Mutations in a minibinder designed against FabG

The target is FabG, the 3-oxoacyl-[acyl-carrier-protein] reductase of bacterial fatty acid synthesis. The site consists of several loops and an adjoining helix, which present nonpolar side chains alongside exposed backbone groups.

Target sequence: MNTLTGKTALVTGASRGIGRASALALARAGAQVLVHYSSGAQEADAVVAEIRQAGGKADKIAADLRAAEGPHLLAQRTRAIIGDRLDILVANAGISGAATIEETTVEHFDNLFAVNVRAPFFLVQQLLPVMCKGSSIVLLSSLAAHAALGTLSAYAATKGAIDTLVKHFAAALGERGIRVNAVAPGVVPTDMSSFAKTDAGRNFAIGIQALKRMAEPDDVGTAVAFLASEDARWITGDTLHVDGGSKL

The starting binder, and first parent, is a helical protein of 66 residues: SDELAEEFEELAEQFLEENGLTQEDLLSDEPNEATGLTAWDIFSKFLTYMVKQGANVDKFQDEFQI

In silico complex, binder last:
Amino acid sequence: MNTLTGKTALVTGASRGIGRASALALARAGAQVLVHYSSGAQEADAVVAEIRQAGGKADKIAADLRAAEGPHLLAQRTRAIIGDRLDILVANAGISGAATIEETTVEHFDNLFAVNVRAPFFLVQQLLPVMCKGSSIVLLSSLAAHAALGTLSAYAATKGAIDTLVKHFAAALGERGIRVNAVAPGVVPTDMSSFAKTDAGRNFAIGIQALKRMAEPDDVGTAVAFLASEDARWITGDTLHVDGGSKL
Amino acid sequence: SDELAEEFEELAEQFLEENGLTQEDLLSDEPNEATGLTAWDIFSKFLTYMVKQGANVDKFQDEFQI
């Protein structure tokens, strides 16, 4: 069933991982998908080609979201391709980084916030003029925002900020009929992960989950597509945990 | 890559040996009777261990999202 037929979507960080899986899930449901990337042009080409080979519509868009004006440029380029209507925004682009509290530098901290918090904030801001009643915004939170995990304190703070932004954006945009939610994944290996091939890697991830298999990016991508759809029309302001029951 | 997988496995084996843990301890729903550590605690300690051993975190961050 093509529940998103006639809808347009922008997915940031869509050349790999959860972003790619989200782009593919949206396209399978019938959406036209704009595949944002920063440095992975060949990977973005592959995602676009896969969507087009399945009969869908897709294009790629480059933007460096570490740059202060990156979200503004991305919004401008998005409008140049789709015109006046964006139905779905998946603000998935993000960076991670591990450092102890003692070793976290100001530069490391600032880079995390620039990409994980500033970029989605201003991307939403800059795309609001082309969003309408029925539009859906999906942000990316994390399991790390909800329980302490190793050396992820600065990263986790950015995802806690996302959880907060979801509430404030949903409240402000609800009168326009725009929904705003997040997904909070657990450990999700990339499509080409060497980590997932090792016994240790599998056991670390599976050991913290109620569901005892490795997650795949599509486990999250289908949840993103659900939140984007009319089946989620009464869900706004919430962070959906998509983590196989991690840290229960 | 096979090289990253080998590096990861060696680091994990070293971590487990230094802490008196086994692969089975990573999967337990119960706190370990000898150490008191849950699977969550062990995973969290391993992430810290990787940073302290000078593991190239940039290489591993491309392997998964959390």

All structures and binding outcomes here come from computation, not experiment. Each variant is compared with its parent, the best design up to that point.

For binding to the target, Leu26 to Lys is predicted to be detrimental. In the parent, this helix 2 leucine rests against target Asn203 and Phe204, whereas lysine finds no lasting partner. A flexible, charged side chain is probably a poor cover for the target's aromatic ring. The parent is retained.

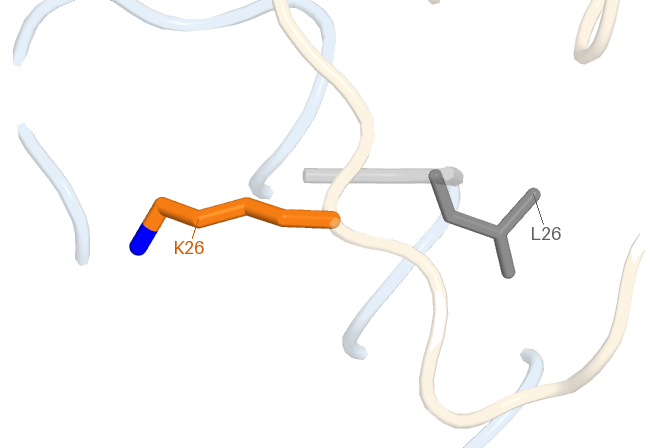
Leu26 to Lys, with the old binder overlaid on the new pose, the old side chain gray and the new orange; target residues, blue in close-ups, are too distant to appear here. In every panel, a dashed line is a polar contact in that particular model; the text follows the consensus of the predictions, so the two can differ.

With Ile42 to Leu and Phe46 to Tyr, both in helix 3, modelled binding appears unaffected. Position 42 still only grazes target Phe204, and tyrosine keeps the contact that binder Phe46 makes with the same ring. Both mutations largely preserve the original chemistry, and neither is kept.

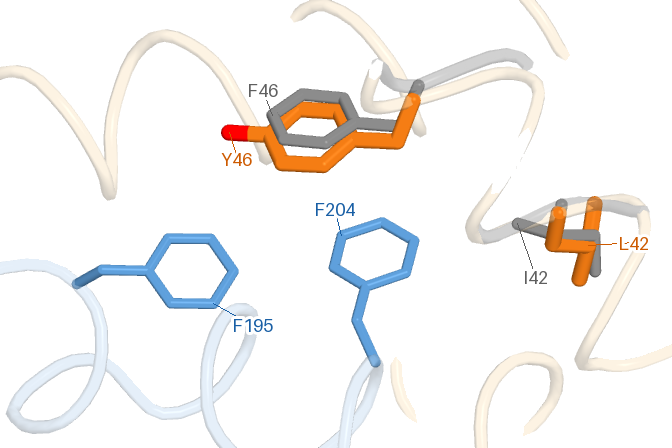
Ile42 to Leu and Phe46 to Tyr, with target Phe195 and Phe204.

Ile42 to Met makes predicted binding stronger. Methionine also only grazes target Phe204, so its own contacts do not explain the gain. Binder Phe15 replaces binder Phe8 against that ring, suggesting an indirect adjustment in helix packing. This variant becomes the parent.

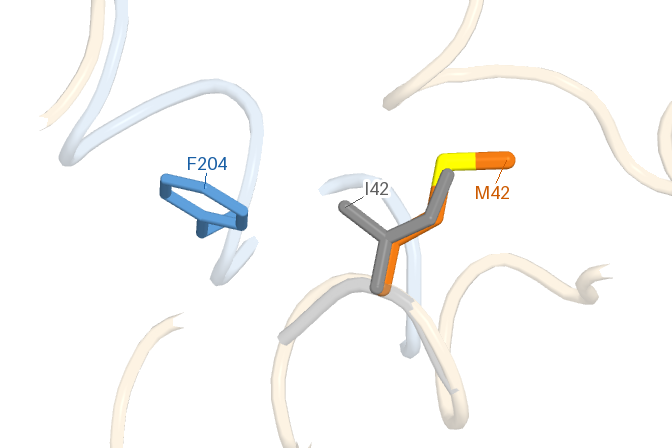
Ile42 to Met, with target Phe204.

For Ser44 to Arg with Phe64 to Leu, the computed result is worse. In helix 3, arginine trades serine's hydrogen bond to the target Gly150 backbone for one to the Ala148 backbone, and binder Trp40 stops packing against target Ala148. In helix 4, leucine keeps target Phe195 and adds Val187 and Pro189. Arginine may crowd the tryptophan, but the two effects cannot be separated, and both mutations are dropped.

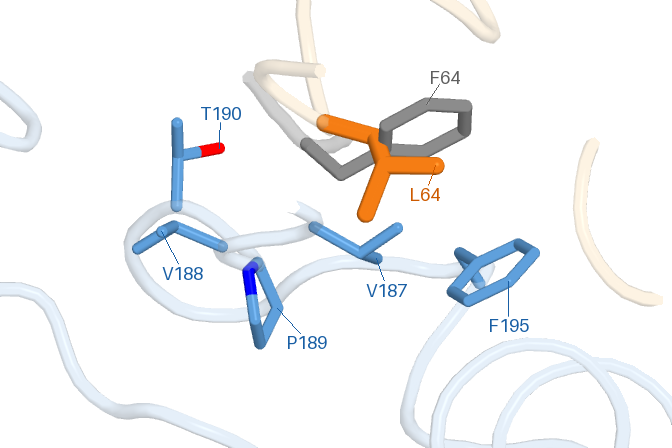
Phe64 to Leu, with target Val187, Pro189 and Phe195.

Phe8 to Leu with Phe15 to Ile is expected to be detrimental to binding. Binder Phe8 spans target Phe195, Thr198, Ala200 and Gly201, of which leucine reaches only Phe195. Isoleucine at 15 only brushes target Phe204. The smaller side chains apparently leave this face of helix 1 underpacked, and the pair is discarded.

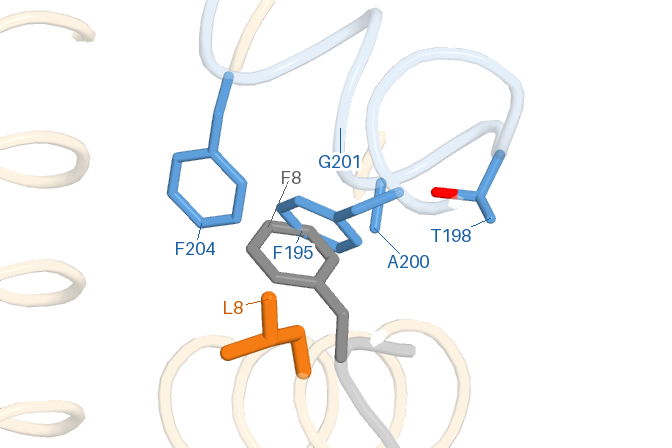
Phe8 to Leu, with target Phe195, Thr198, Ala200, Gly201 and Phe204.

In the presence of Ala5 to Arg, predicted binding appears unchanged. This helix 1 position shifts its contact from target Ser194 to Thr198 without forming a salt bridge, which looks like an even exchange. Alanine stays.

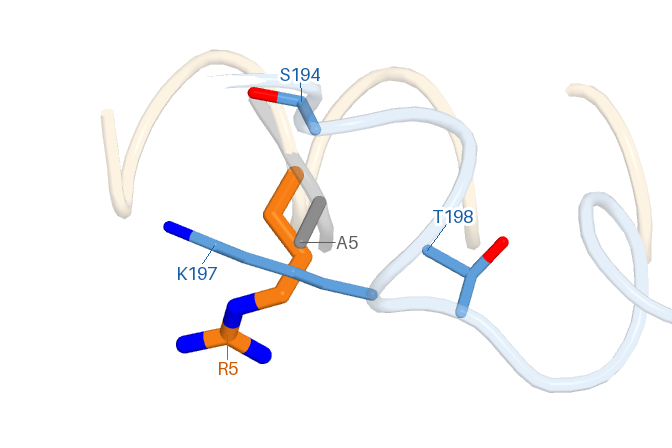
Ala5 to Arg, with target Ser194, Lys197 and Thr198.

Trp40 to Phe with Gln65 to Gly makes modelled binding far weaker. The helix 3 tryptophan lies among target Leu143, Ala147, Ala148, Leu149, Ile208 and Lys247, and hydrogen bonds to the Ala148 backbone. Phenylalanine lacks that donor and no longer reaches target Leu143. In the binder's tail, glycine gives up packing against target Ile18 and a backbone hydrogen bond with Val188. Either mutation could account for much of the loss, and neither is kept.

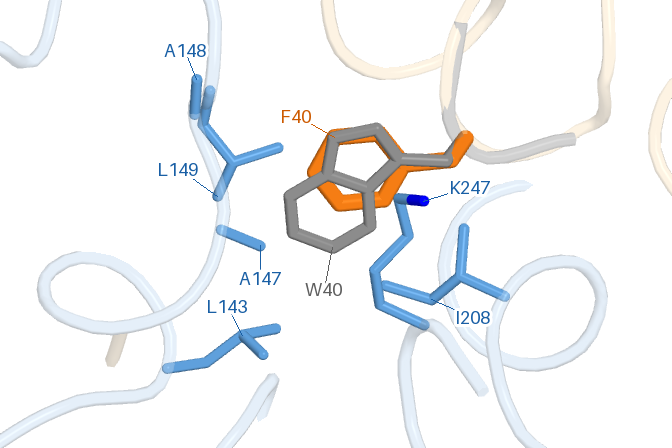
Trp40 to Phe, with target Leu143, Ala148, Leu149 and Ile208.

For Gln61 to His, in helix 4, the prediction is no real difference. Packing against target Ser96 replaces a hydrogen bond to it, and the salt bridge from binder Asp62 to target Arg16 disappears without evident net cost. The parent stands.

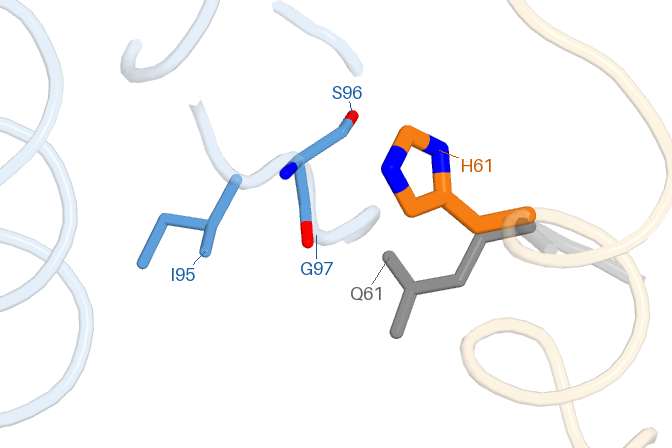
Gln61 to His, with target Ile95, Ser96 and Gly97.

For computed binding, Ala5 to Thr is neutral. Threonine hydrogen bonds to target Ser194, which alanine simply touches. Such a bond may only repay the cost of removing water from the hydroxyl, and the mutation is not adopted.

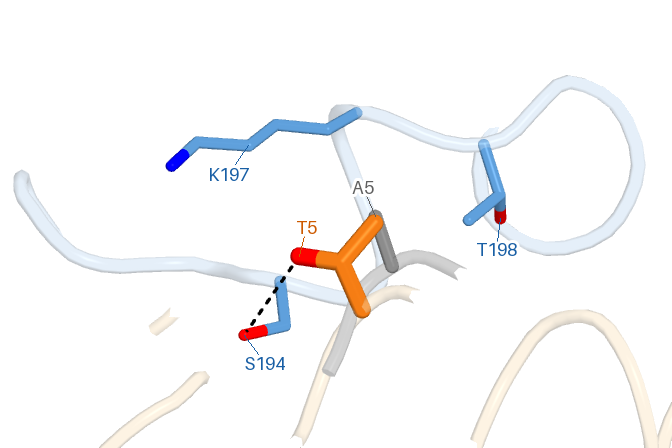
Ala5 to Thr, with target Ser194, Lys197 and Thr198.

With Trp40 to His, predicted binding appears diminished. Histidine preserves the hydrogen bond to the target Ala148 backbone but packs against Leu149 alone. The bond thus seems insufficient without the broad nonpolar surface of the indole ring. Tryptophan stays.

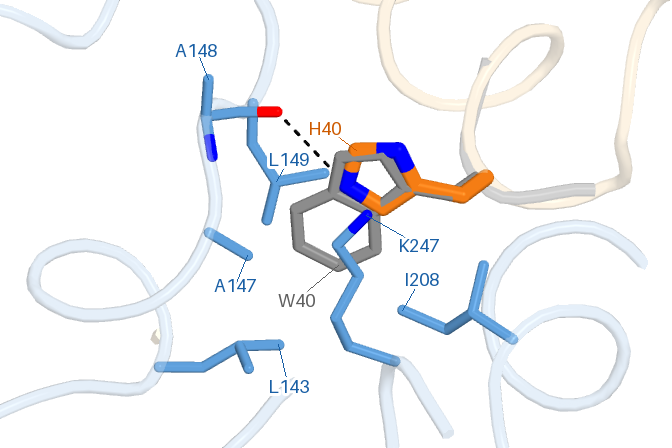
Trp40 to His, with target Leu143, Ala148, Leu149 and Ile208.

Val51 to Tyr with Phe64 to Met makes predicted binding far stronger. Valine in helix 3 touches target Ala98 and Thr151; tyrosine keeps both, extends to Ala99 and Thr100, and hydrogen bonds to Glu103. Methionine retains target Phe195, adds Val187 and forms a backbone hydrogen bond with Val188, while neighbouring binder residues release target Thr190. Tyrosine's reach and methionine's flexibility may both contribute, although neither is tested alone. The pair is carried forward in the new parent.

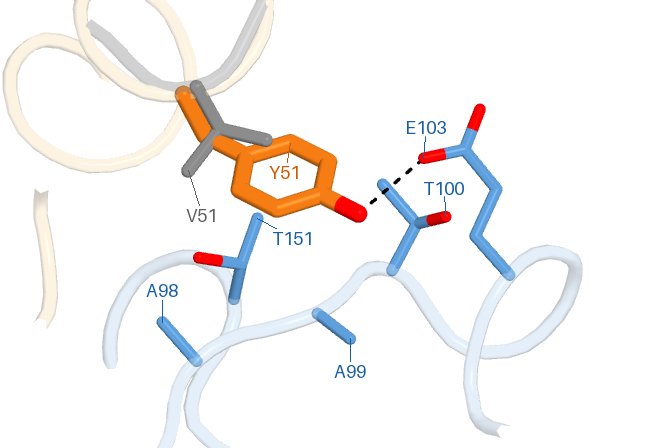
Val51 to Tyr, with target Ala98, Ala99, Thr100, Glu103 and Thr151.

For Gln61 to Met, the computed outcome is about the same. Methionine keeps glutamine's contacts with target Ser96 and Leu152 and adds Tyr155, but loses the hydrogen bond to the Gly97 backbone. The added packing plausibly offsets the lost bond. Glutamine remains.

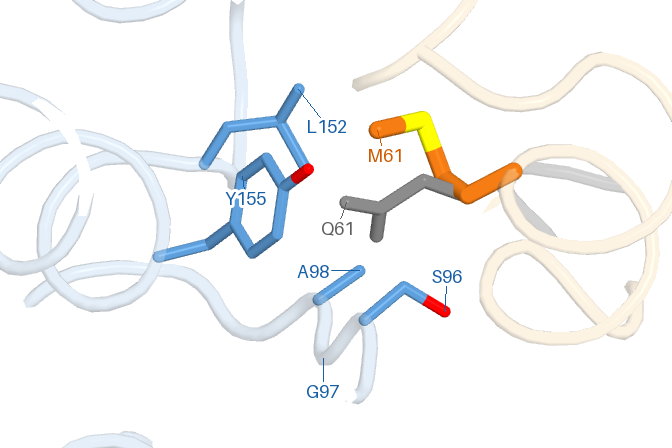
Gln61 to Met, with target Ser96, Gly97, Leu152 and Tyr155.

Phe43 to Leu, in helix 3, is predicted to be neutral for binding. Leucine loses target Val187 but still bridges Leu149, Phe204 and Ile208, suggesting that this hydrophobic patch does not require an aromatic partner. The parent is unchanged.

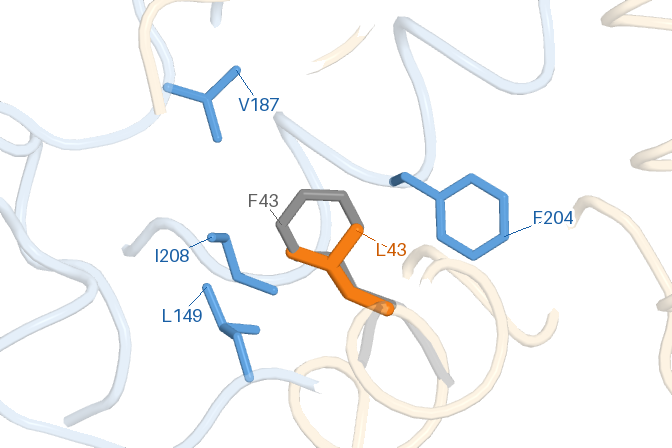
Phe43 to Leu, with target Leu149, Val187, Phe204 and Ile208.

When Phe43 to Leu is combined with Gln65 to Asn, modelled binding appears unaffected. Leucine behaves as before. The shorter amide loses target Gly17 and the hydrogen bond to the Ile18 backbone, yet still lies against Ile18 and bonds to the Val188 backbone, which seems sufficient. Neither mutation is kept.

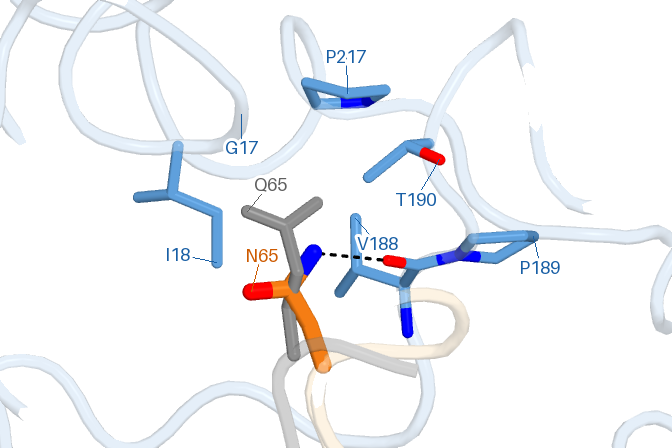
Gln65 to Asn, with target Gly17, Ile18 and Val188.

Asp58 to Ala makes computed binding stronger. This helix 4 position stays against target Gly97 and loses its hydrogen bond to the Ala98 backbone, so the contacts alone do not explain the gain. One possibility is that alanine avoids the cost of partly burying a carboxylate. This variant becomes the parent.

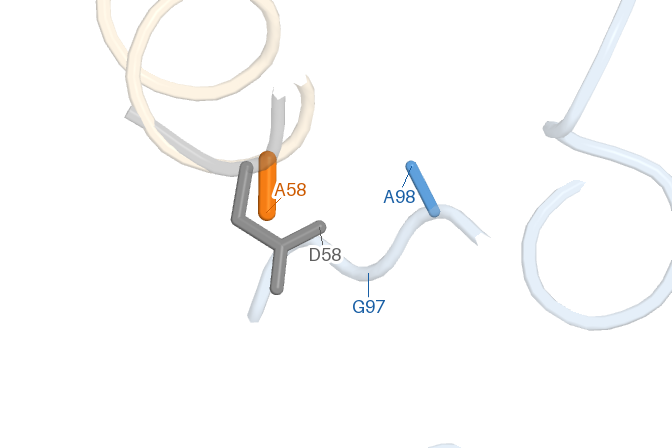
Asp58 to Ala, with target Gly97 and Ala98.

For Leu4 to Trp with Phe43 to Ile, the predicted result is worse. Position 4 in helix 1 stays peripheral, brushing target Phe195 instead of Ser194. Isoleucine at 43 keeps target Phe204 but loses Leu149, Val187 and Ile208. Its branching near the backbone may fit less well than leucine's shape, although the tryptophan could share responsibility. Both are dropped.

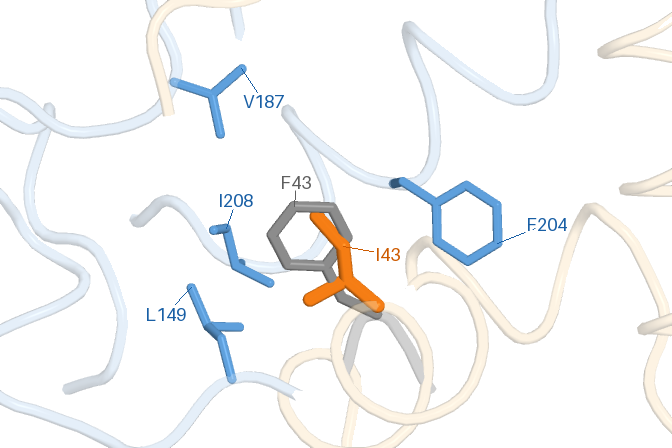
Phe43 to Ile, with target Leu149, Val187, Phe204 and Ile208.

The best design carries Ile42 to Met, Val51 to Tyr, Asp58 to Ala and Phe64 to Met. It is predicted to bind far better than the starting design, and its interface is modelled with confidence.

Final sequence: SDELAEEFEELAEQFLEENGLTQEDLLSDEPNEATGLTAWDMFSKFLTYMYKQGANVAKFQDEMQI

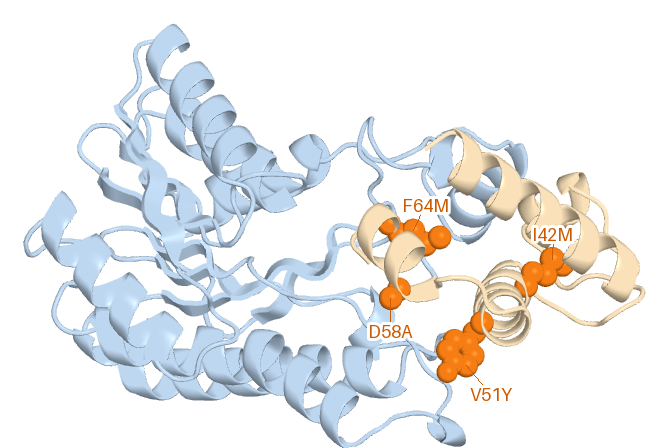
The final complex, with the target pale blue, the binder pale orange and the side chains that differ from the start as orange spheres.

The predictions favor a hydrophobic interface centred on binder helix 3. Tryptophan at 40 combines broad packing with a hydrogen bond to the target backbone, and phenylalanine or leucine at 43 bridges target Leu149, Phe204 and Ile208. Aromatic rings at binder positions 8, 15 and 46, with leucine at 26, cover the region around target Phe195 and Phe204. Also favored are tyrosine at 51 paired with methionine at 64, methionine at 42, and a small, uncharged alanine at 58.

Binder positions 5 and 61 tolerate the replacements tried, and either amide serves at 65. The predictions argue against lysine at 26, smaller rings at 40, and shrinking 8 and 15 together. Isoleucine at 43, arginine at 44 and glycine at 65 also warrant caution, although each is seen only alongside another mutation.